Nanobody variants against a Leptospira TIGR04452 family lipoprotein

The binder covers a mostly helical surface of a TIGR04452 family lipoprotein from Leptospira, where aromatic and leucine side chains lie among polar and charged neighbours. It is a nanobody (VHH) of 117 residues. All structures and outcomes here are computed from models of the interface, and none is measured.

Target sequence: MKHKIKIILFTIFINYCSITGYEGEKGSEVKKSLSELLISLALADNNTESNLIIVNIFLNRIEDKTYYREDPVADCKKRISYLFLRILDSNFTFQINCNLKAKGYFN

Starting binder: EVQLVESGGGLVQPGRSLTLSCAASGFTVSTYVMGWYRQAPGKQRELVAAILEEVSKYADSVKGRFTISRDNAKNSIYLQMNSLRPEDTALYYCAARSFFSREFEYWGQGTQVTVSS

A model of the two together, with the target as the first chain:
């Protein structure tokens, strides 16, 4: 009985997450995952102090409780990963070109 | 111990294809920036291709002809080289760079590719 109740609650939780997948990724989680990549990139470049300021400004635009569309978040991670490949270029400029999209209730 | 072992080089005619492989040990390829470099006699070593996550970057001279890929299960990277030209003749090196480094830290011994009639 107790195991069946835990299984039912766990299944409801999984289904709730699937249904509310319409909500996208929570901003606090987006911020956490992007900060890991962006801080690593900023530390790898020569202009660490100014790059960390740029990172902080970008991350503060992400609202913790807002949900963001998954595809723009994945695209943002891809763009940041590409900067890691470009850091070897002599004309490299640290810029975060990400267009995160907040999810609305009716979008 | 970190090792990078290249294979798949050889002599091929112009216009043909060749696939290079690089098996890594001592680290996980998915946690590094992986790349292919080449060095022709008397020339400086140059980046051919690099890969991180789902993104890749190519030298202009190989764009559209070469494809870098990664197989995490085999802890390996590959370079598919199509439409080979005599100027692609070089010693090809596999290389690895951590996220925190500006330079590639680990290098293989290289595999020779010769494109000749």
């Amino acid at each position: 009985m107790k195991h069946k109740i835990k299984i039912i609650l766990f299944t409801i939780f999984i289904n709730y997450c699937s249904i509310t997948g319409y909500e996208g990724e929570k901003g606090s989680e987006v911020k956490k995952s992007l900060s890991e990549l962006l801080i690593s990139l900023a530390l790898a470049d020569n202009n660490t102090e100014s790059n960390l300021i740029i990172v902080n400004i970008f991350l503060n635009r992400i609202e913790d409780k807002t949900y963001y569309r998954e595809d723009p978040v994945a695209d943002c991670k891809k763009r940041i990963s590409y900067l890691f490949l470009r850091i070897l270029d002599s004309n490299f400029t640290f810029q975060i070109n990400c267009n995160l999209k907040a999810k609305g209730y009716f979008n | 111990e970190v090792q990078l072992v290249e294979s798949g080089g050889g002599l091929v005619q112009p216009g043909r294809s060749l696939t290079l492989s690089c098996a890594a040990s001592g680290f996980t390829v998915s946690t590094y920036v992986m790349g292919w470099y080449r060095q022709a006699p008397g020339k400086q070593r140059e980046l051919v291709a690099a890969i991180l996550e789902e993104v890749s970057k190519y030298a202009d001279s190989v764009k559209g002809r070469f494809t870098i890929s990664r197989d995490n299960a085999k802890n390996s990277i590959y370079l598919q080289m199509n439409s080979l030209r005599p100027e692609d003749t070089a010693l090809y090196y596999c290389a690895a760079r951590s996220f925190f480094s500006r330079e590639f830290e680990y290098w293989g011994q290289g595999t020779q590719v010769t494109v000749s009639s």

Numbering runs sequentially along each chain and follows no antibody scheme. At the start, the binder's CDR2 loop lies along target K78, S81, Y82, F84, L85 and R86 and reaches D89. Its CDR3 loop meets target F84 and L88, along with S40, A44 and N46. Each variant is made from, and compared with, the best design so far, called the parent sequence.

1. S56T changes a CDR2 serine that only grazes target Y82 and L85, and F99L changes a CDR3 ring that rests on target F84. The variant ranks better and becomes the parent sequence. T56 remains peripheral, and L99 still meets F84, so an aliphatic side chain seems sufficient there. Binder V33 gains contact with target L85, while binder R102 leaves target A44. Neither swap can be credited alone.

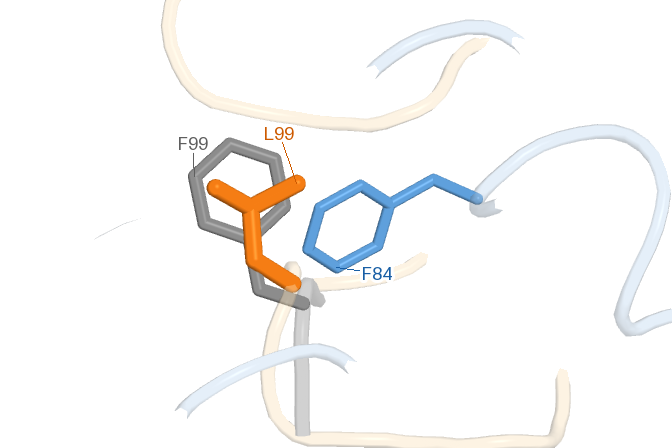
Binder F99L beside target F84, with the old side chain gray, the new one orange and the target blue. In every panel, a dashed line is a polar contact in that particular model; some don't hold up in repeat predictions, and the text doesn't count them.

2. K57W replaces a CDR2 lysine that lies against target Y82, L85 and R86 and forms a salt bridge with D89. R102T replaces a CDR3 arginine that now pairs with target D45, touches N46 and hydrogen bonds to the I87 backbone. The pair is predicted to diminish binding sharply. No reliable placement of the binder emerges, plausibly because both charge pairs are gone.

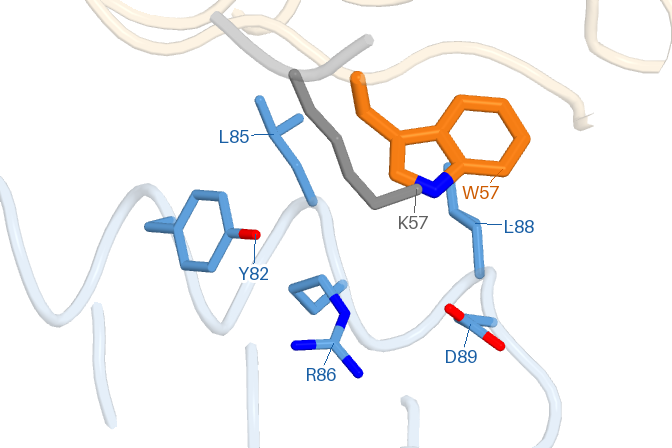
Binder K57W with target Y82, L85, R86, L88 and D89.

3. T56S restores serine at the fringe of target Y82 and L85, and F100P replaces a CDR3 ring that sits against target S40. The swaps are expected to help, and both carry forward. P100 contacts target L43. Binder K57 adds a hydrogen bond to the target L85 backbone, and binder R102 takes over from binder F104 against target L88. Proline restricts the backbone and may hold CDR3 in a useful shape, although its effect is not isolated.

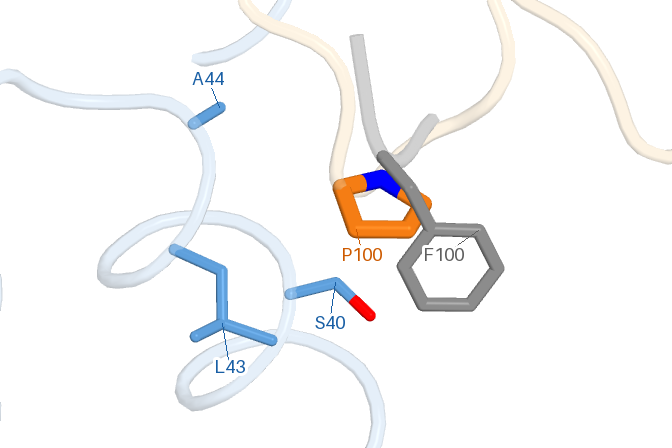
Binder F100P with target S40, L43 and A44.

4. K57Y removes the lysine that engages target Y82, L85 and D89, while L99V shortens the side chain on target F84. This variant ranks far worse, and its binding orientation is uncertain. Tyrosine cannot form the salt bridge and valine has less reach than leucine, so either swap could be responsible.

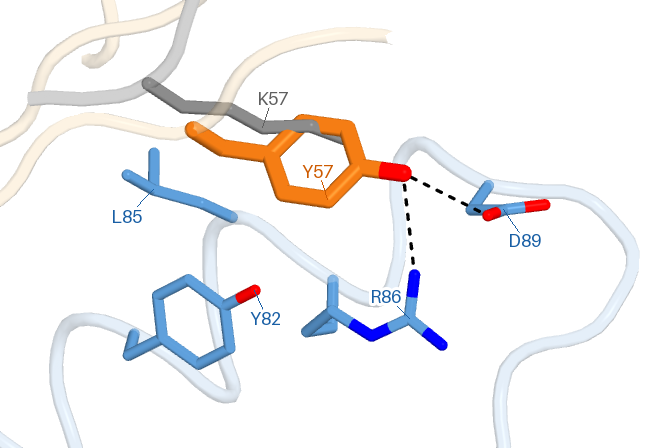
Binder K57Y with target Y82, L85, R86 and D89.

5. S56V alters the light contact with target Y82 and L85, and R97H replaces a CDR3 arginine that hydrogen bonds to the target F84 backbone. The combination is predicted to be strongly deleterious, with no dependable model of the complex. Histidine is shorter and mostly uncharged, so it may miss the backbone that arginine reaches. The valine could also contribute.

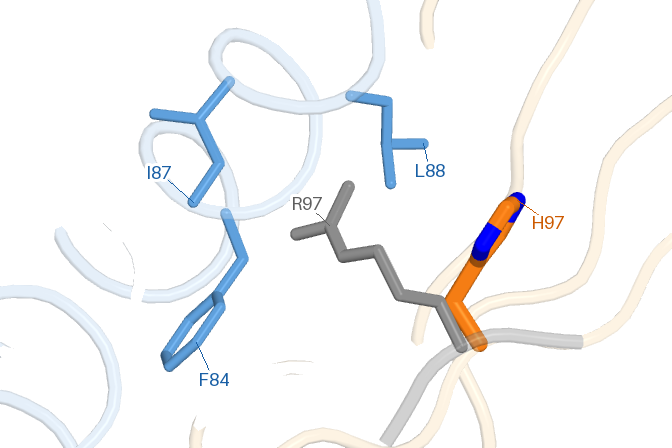
Binder R97H with target F84, I87 and L88.

6. V55A trims a CDR2 valine resting on target K78 and S81, and K57Y again replaces the partner of target D89. Together they are expected to hurt badly. The binder has no well-defined position on the target. K57Y has now fared poorly with different companions, which casts suspicion on it, though alanine may give up useful packing too.

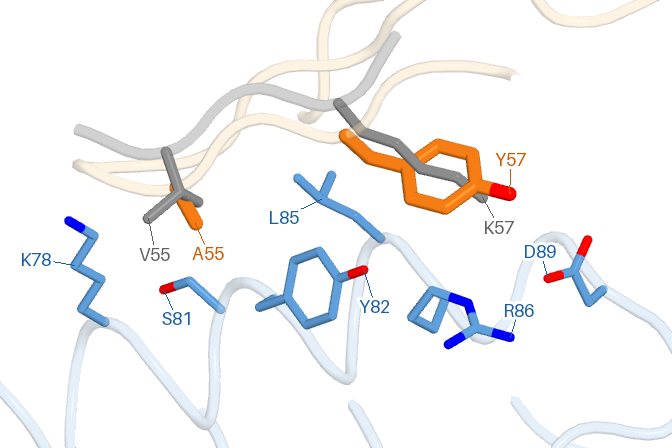
Binder K57Y and V55A with target K78, S81, Y82, L85, R86 and D89.

7. K57D reverses the charge facing target D89, and P100G removes the proline against target L43. The variant ranks worse. D57 forms a salt bridge with target R86 in place of the lysine's contacts, and G100 only brushes target S40, L43 and A44. Binder R102 loses target N46 and L88. The new charge pair apparently cannot make up for thinner packing and a more flexible loop.

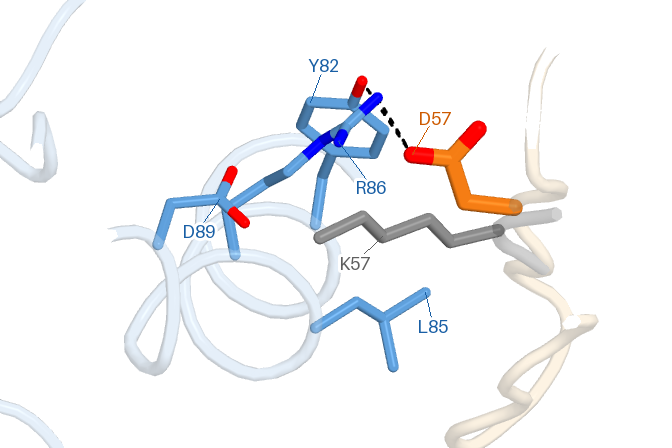
Binder K57D with target Y82, L85, R86 and D89.

8. S56T revisits the edge of target Y82 and L85, and S101R changes a CDR3 serine that scarcely reaches target A44. The result is predicted to be about neutral, and the parent sequence stays. Both new side chains remain marginal to the interface, which probably explains the tolerance. This hints that position 56 matters less than its companions in variants 1 and 3.

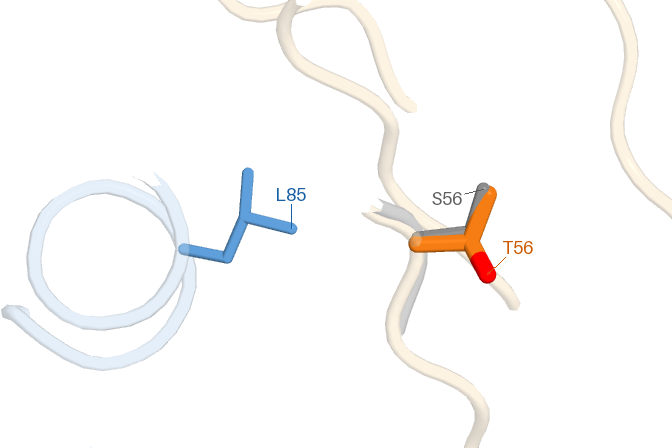
Binder S56T beside target L85.

9. L99Y replaces the leucine on target F84, and R102Y replaces the arginine lying against target N46 and L88. Predicted binding is greatly diminished, and the model offers no trustworthy contacts. Because position 99 holds a ring in the starting binder, the lost arginine is the likelier cause, although the added hydroxyl at 99 may also fit poorly.

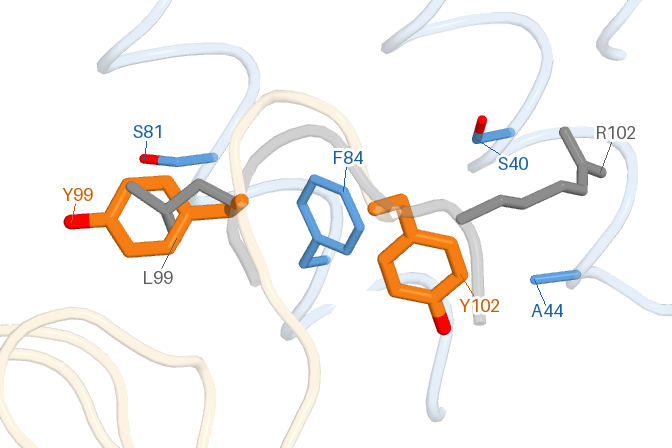
Binder R102Y and L99Y with target S40, A44, S81 and F84, the old binder overlaid on the new pose.

10. K57P takes away the lysine spanning target Y82, L85 and D89, and R102L puts leucine where arginine meets target N46 and L88. The variant ranks far worse and cannot be placed with confidence. Both swaps remove a positive charge and hydrogen bond donors, and proline may also distort the CDR2 backbone.

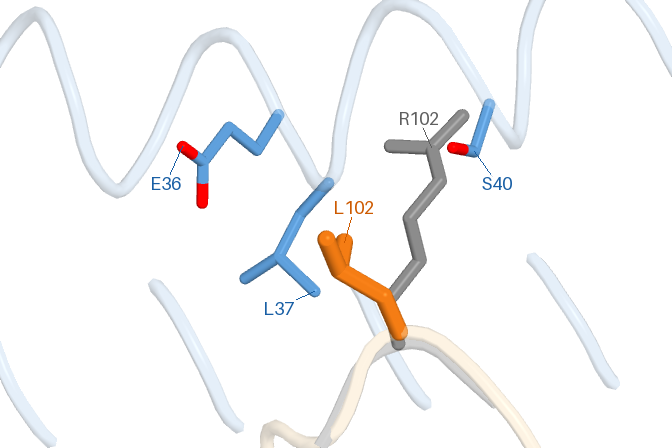
Binder R102L with target E36, L37 and S40, the old binder overlaid on the new pose.

11. S56K lengthens the residue skimming target Y82 and L85, while R97Y replaces the donor to the target F84 backbone. The swaps are expected to hurt severely. The docking geometry is unresolved, as in variant 5. A rigid ring may be unable to follow the path of the flexible arginine, though the new lysine is not tested separately.

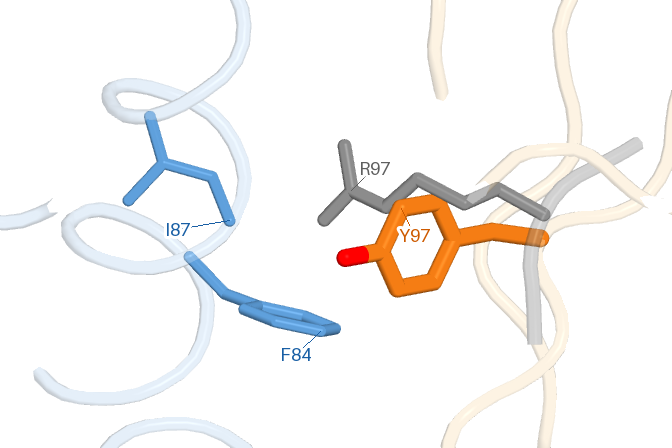
Binder R97Y with target F84 and I87.

12. I51M changes a CDR2 isoleucine in faint contact with target L85, and R102L again replaces the arginine on target N46 and L88. This pair is predicted to be highly deleterious and yields no reliable complex. Binder K57 is intact this time, which strengthens the case against leucine at 102. Methionine could also disturb the nanobody's own packing.

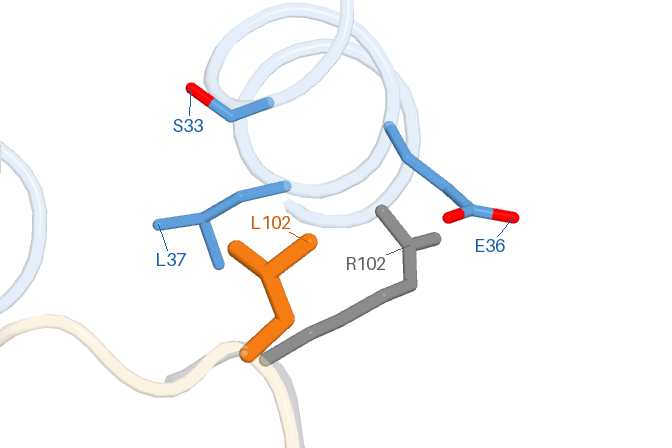
Binder R102L with target S33, E36 and L37, the old binder overlaid on the new pose.

13. L52F replaces a CDR2 leucine seated on target S81, F84 and L85, and V55Y replaces the valine on target K78 and S81. The swaps are predicted to boost binding, and both enter the parent sequence. F52 keeps the leucine's partners, while Y55 adds target Y82 and a hydrogen bond to the K78 backbone. Binder framework residue L47 now meets target L88, and binder E53 hydrogen bonds to target S81. Binder R97 moves its backbone hydrogen bond from target F84 to A44. Meanwhile, binder K57 loses its bond to the target L85 backbone, and binder R102 leaves target N46. The larger rings plausibly cover the helix more fully, but their contributions cannot be separated.

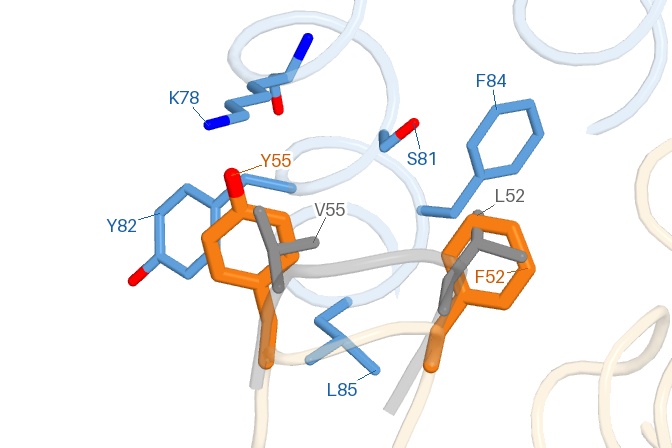
Binder V55Y and L52F with target K78, S81, Y82, F84 and L85.

14. Y55F removes the hydroxyl from the tyrosine bonded to the target K78 backbone. R102Y replaces an arginine that now touches target A44 and hydrogen bonds to T48 and the L43 backbone. The variant ranks far worse, with no convincing bound arrangement. Position 55 manages without a hydroxyl when it is valine, so R102Y, shared with variant 9, is the stronger suspect.

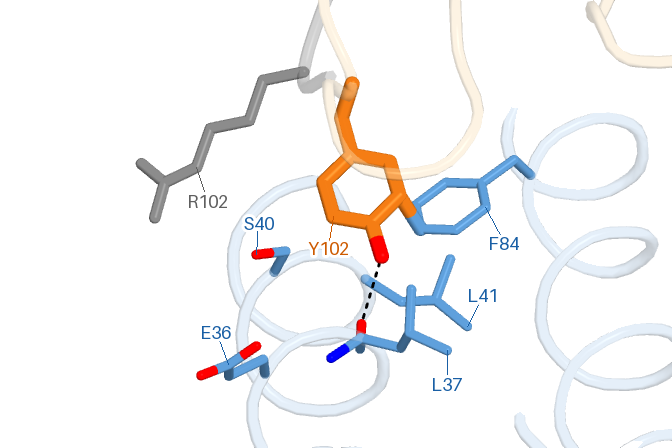
Binder R102Y with target E36, L37, S40, L41 and F84, the old binder overlaid on the new pose.

15. E53S shortens the CDR2 glutamate bonded to target S81, and R102H replaces the arginine engaging target L43, A44 and T48. The changes are expected to hurt. S53 hardly reaches S81, and H102 keeps the A44 contact but neither hydrogen bond. Both side chains appear too short for their former polar partners.

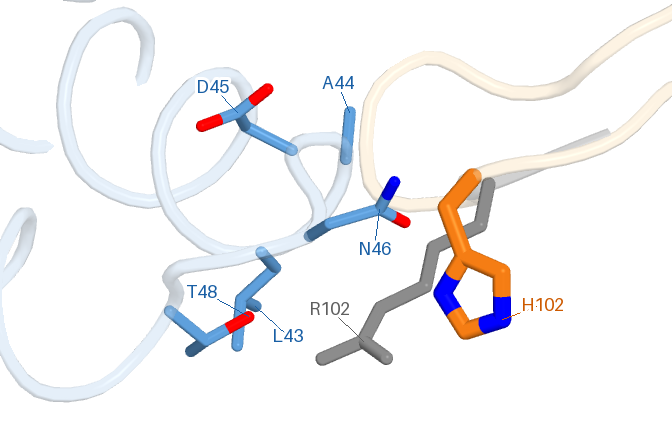
Binder R102H with target L43, A44, D45, N46 and T48.

16. S56T changes the serine that grazes target L85, and R97F replaces the arginine now bonded to the target A44 backbone and lying on L88. The variant is predicted to diminish binding greatly, and its interface cannot be read with confidence. Since threonine at 56 is tolerated in earlier variants, the likely cause is phenylalanine, whose side chain cannot donate the hydrogen bond.

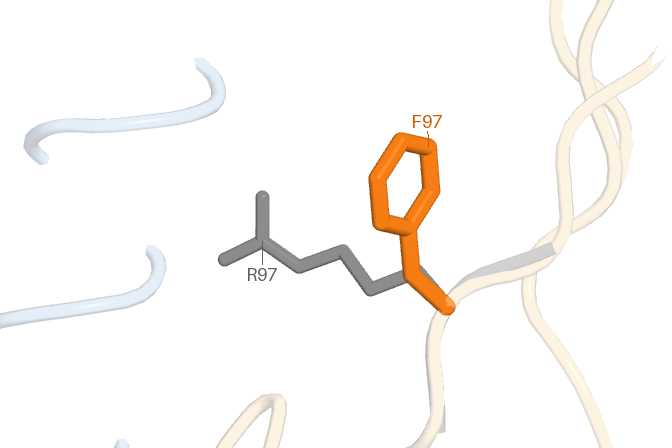
Binder R97F, the old binder overlaid on the new pose, with no target residue near enough to draw.

17. I51M alters the slight contact with target L85, and R97W puts tryptophan where arginine meets target A44 and L88. The pair ranks far worse, leaving the binder's placement in doubt. Tryptophan can donate a hydrogen bond, so reach, shape or charge may also matter at 97. I51M, shared with variant 12, remains a possible contributor.

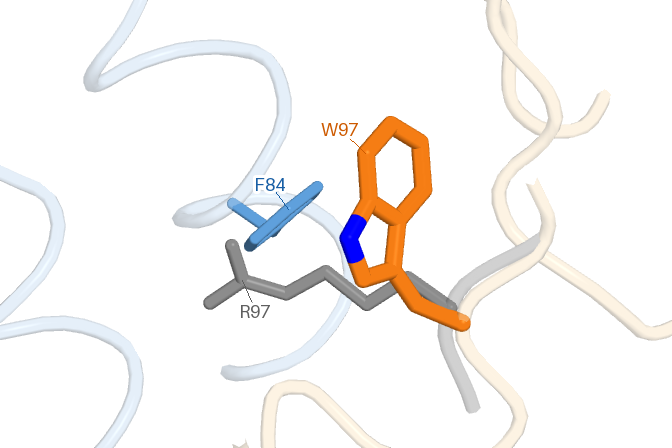
Binder R97W with target F84, the old binder overlaid on the new pose.

18. I51T makes the residue near target L85 smaller and polar, and Y55R replaces the ring covering target K78, S81 and Y82. The swaps are predicted to be strongly deleterious. T51 remains marginal, and R55 keeps only Y82. Binder R97 leaves target A44 and L88 for the F84 backbone, and binder P100 loses its contact with target S40. Changes in CDR2 thus seem to shift how CDR3 sits as well.

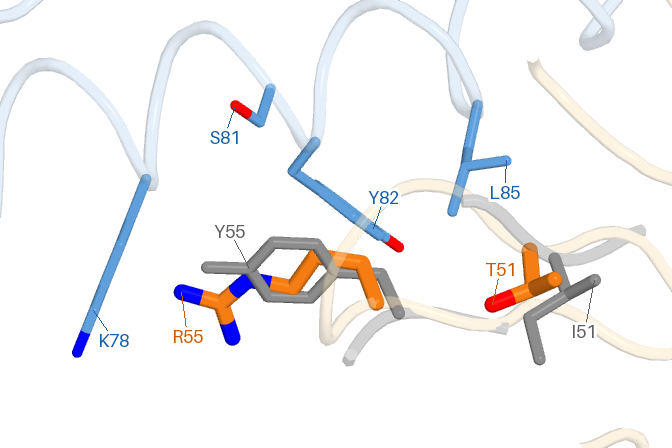
Binder Y55R and I51T with target K78, S81, Y82 and L85.

19. V33Y enlarges a CDR1 valine that lightly touches target F84, L85 and L88, and S56V changes the serine at the edge of target L85. The variant is expected to hurt greatly, and no dependable complex is predicted. Tyrosine may crowd the hydrophobic centre of the interface. However, S56V also appears in variant 5 and cannot be cleared.

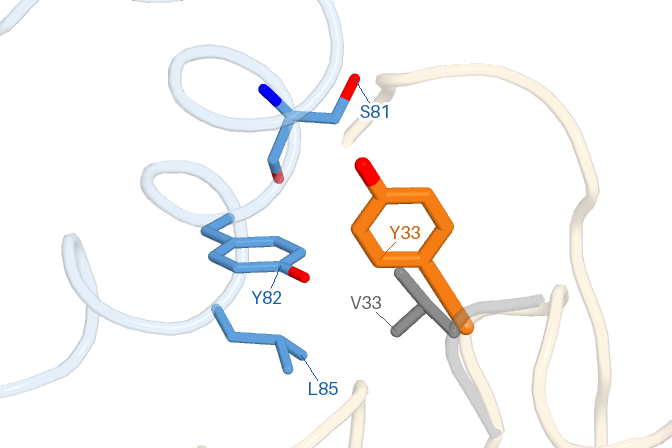
Binder V33Y with target S81, Y82 and L85, the old binder overlaid on the new pose.

The best design overall is variant 13, which carries L52F, V55Y, F99L and F100P. It ranks far better than the start, and its interface is predicted with confidence.

Final binder: EVQLVESGGGLVQPGRSLTLSCAASGFTVSTYVMGWYRQAPGKQRELVAAIFEEYSKYADSVKGRFTISRDNAKNSIYLQMNSLRPEDTALYYCAARSLPSREFEYWGQGTQVTVSS

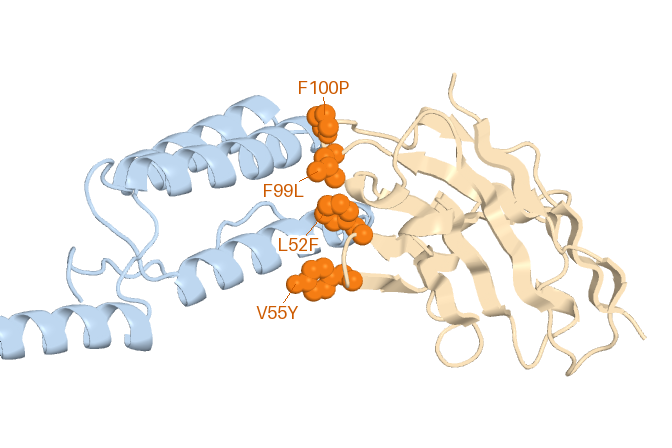
The whole final complex, with the target pale blue, the binder pale orange and side chains that differ from the start as orange spheres.

The predictions favor a binder that covers the hydrophobic patch at target F84, L85 and L88 and makes polar contacts around it. In CDR2, they favor phenylalanine at 52 over target S81, F84 and L85, together with tyrosine at 55, which covers target Y82 and bonds to the K78 backbone. Glutamate at 53 reaches target S81, and lysine at 57 lies across target L85 to pair with D89.

In CDR3, the favored residues are leucine at 99 against target F84 and proline at 100 against target S40 and L43, where the binder backbone also hydrogen bonds to that of target A44. Long hydrogen bond donors suit 97 and 102: the arginine at 97 reaches the target A44 backbone, and the one at 102 reaches target T48 and the L43 backbone. Binder L47 and F104 supply hydrophobic cover for target L88.

The predictions disfavor every variant that replaces binder K57, R97 or R102, including those that put rings there. Swaps at binder 51, alanine or arginine at 55, and a bulky residue at 33 also warrant caution, although all of this evidence comes from paired swaps. The clearest room for variation is at the binder's rim, with serine or threonine at 56 and serine or arginine at 101.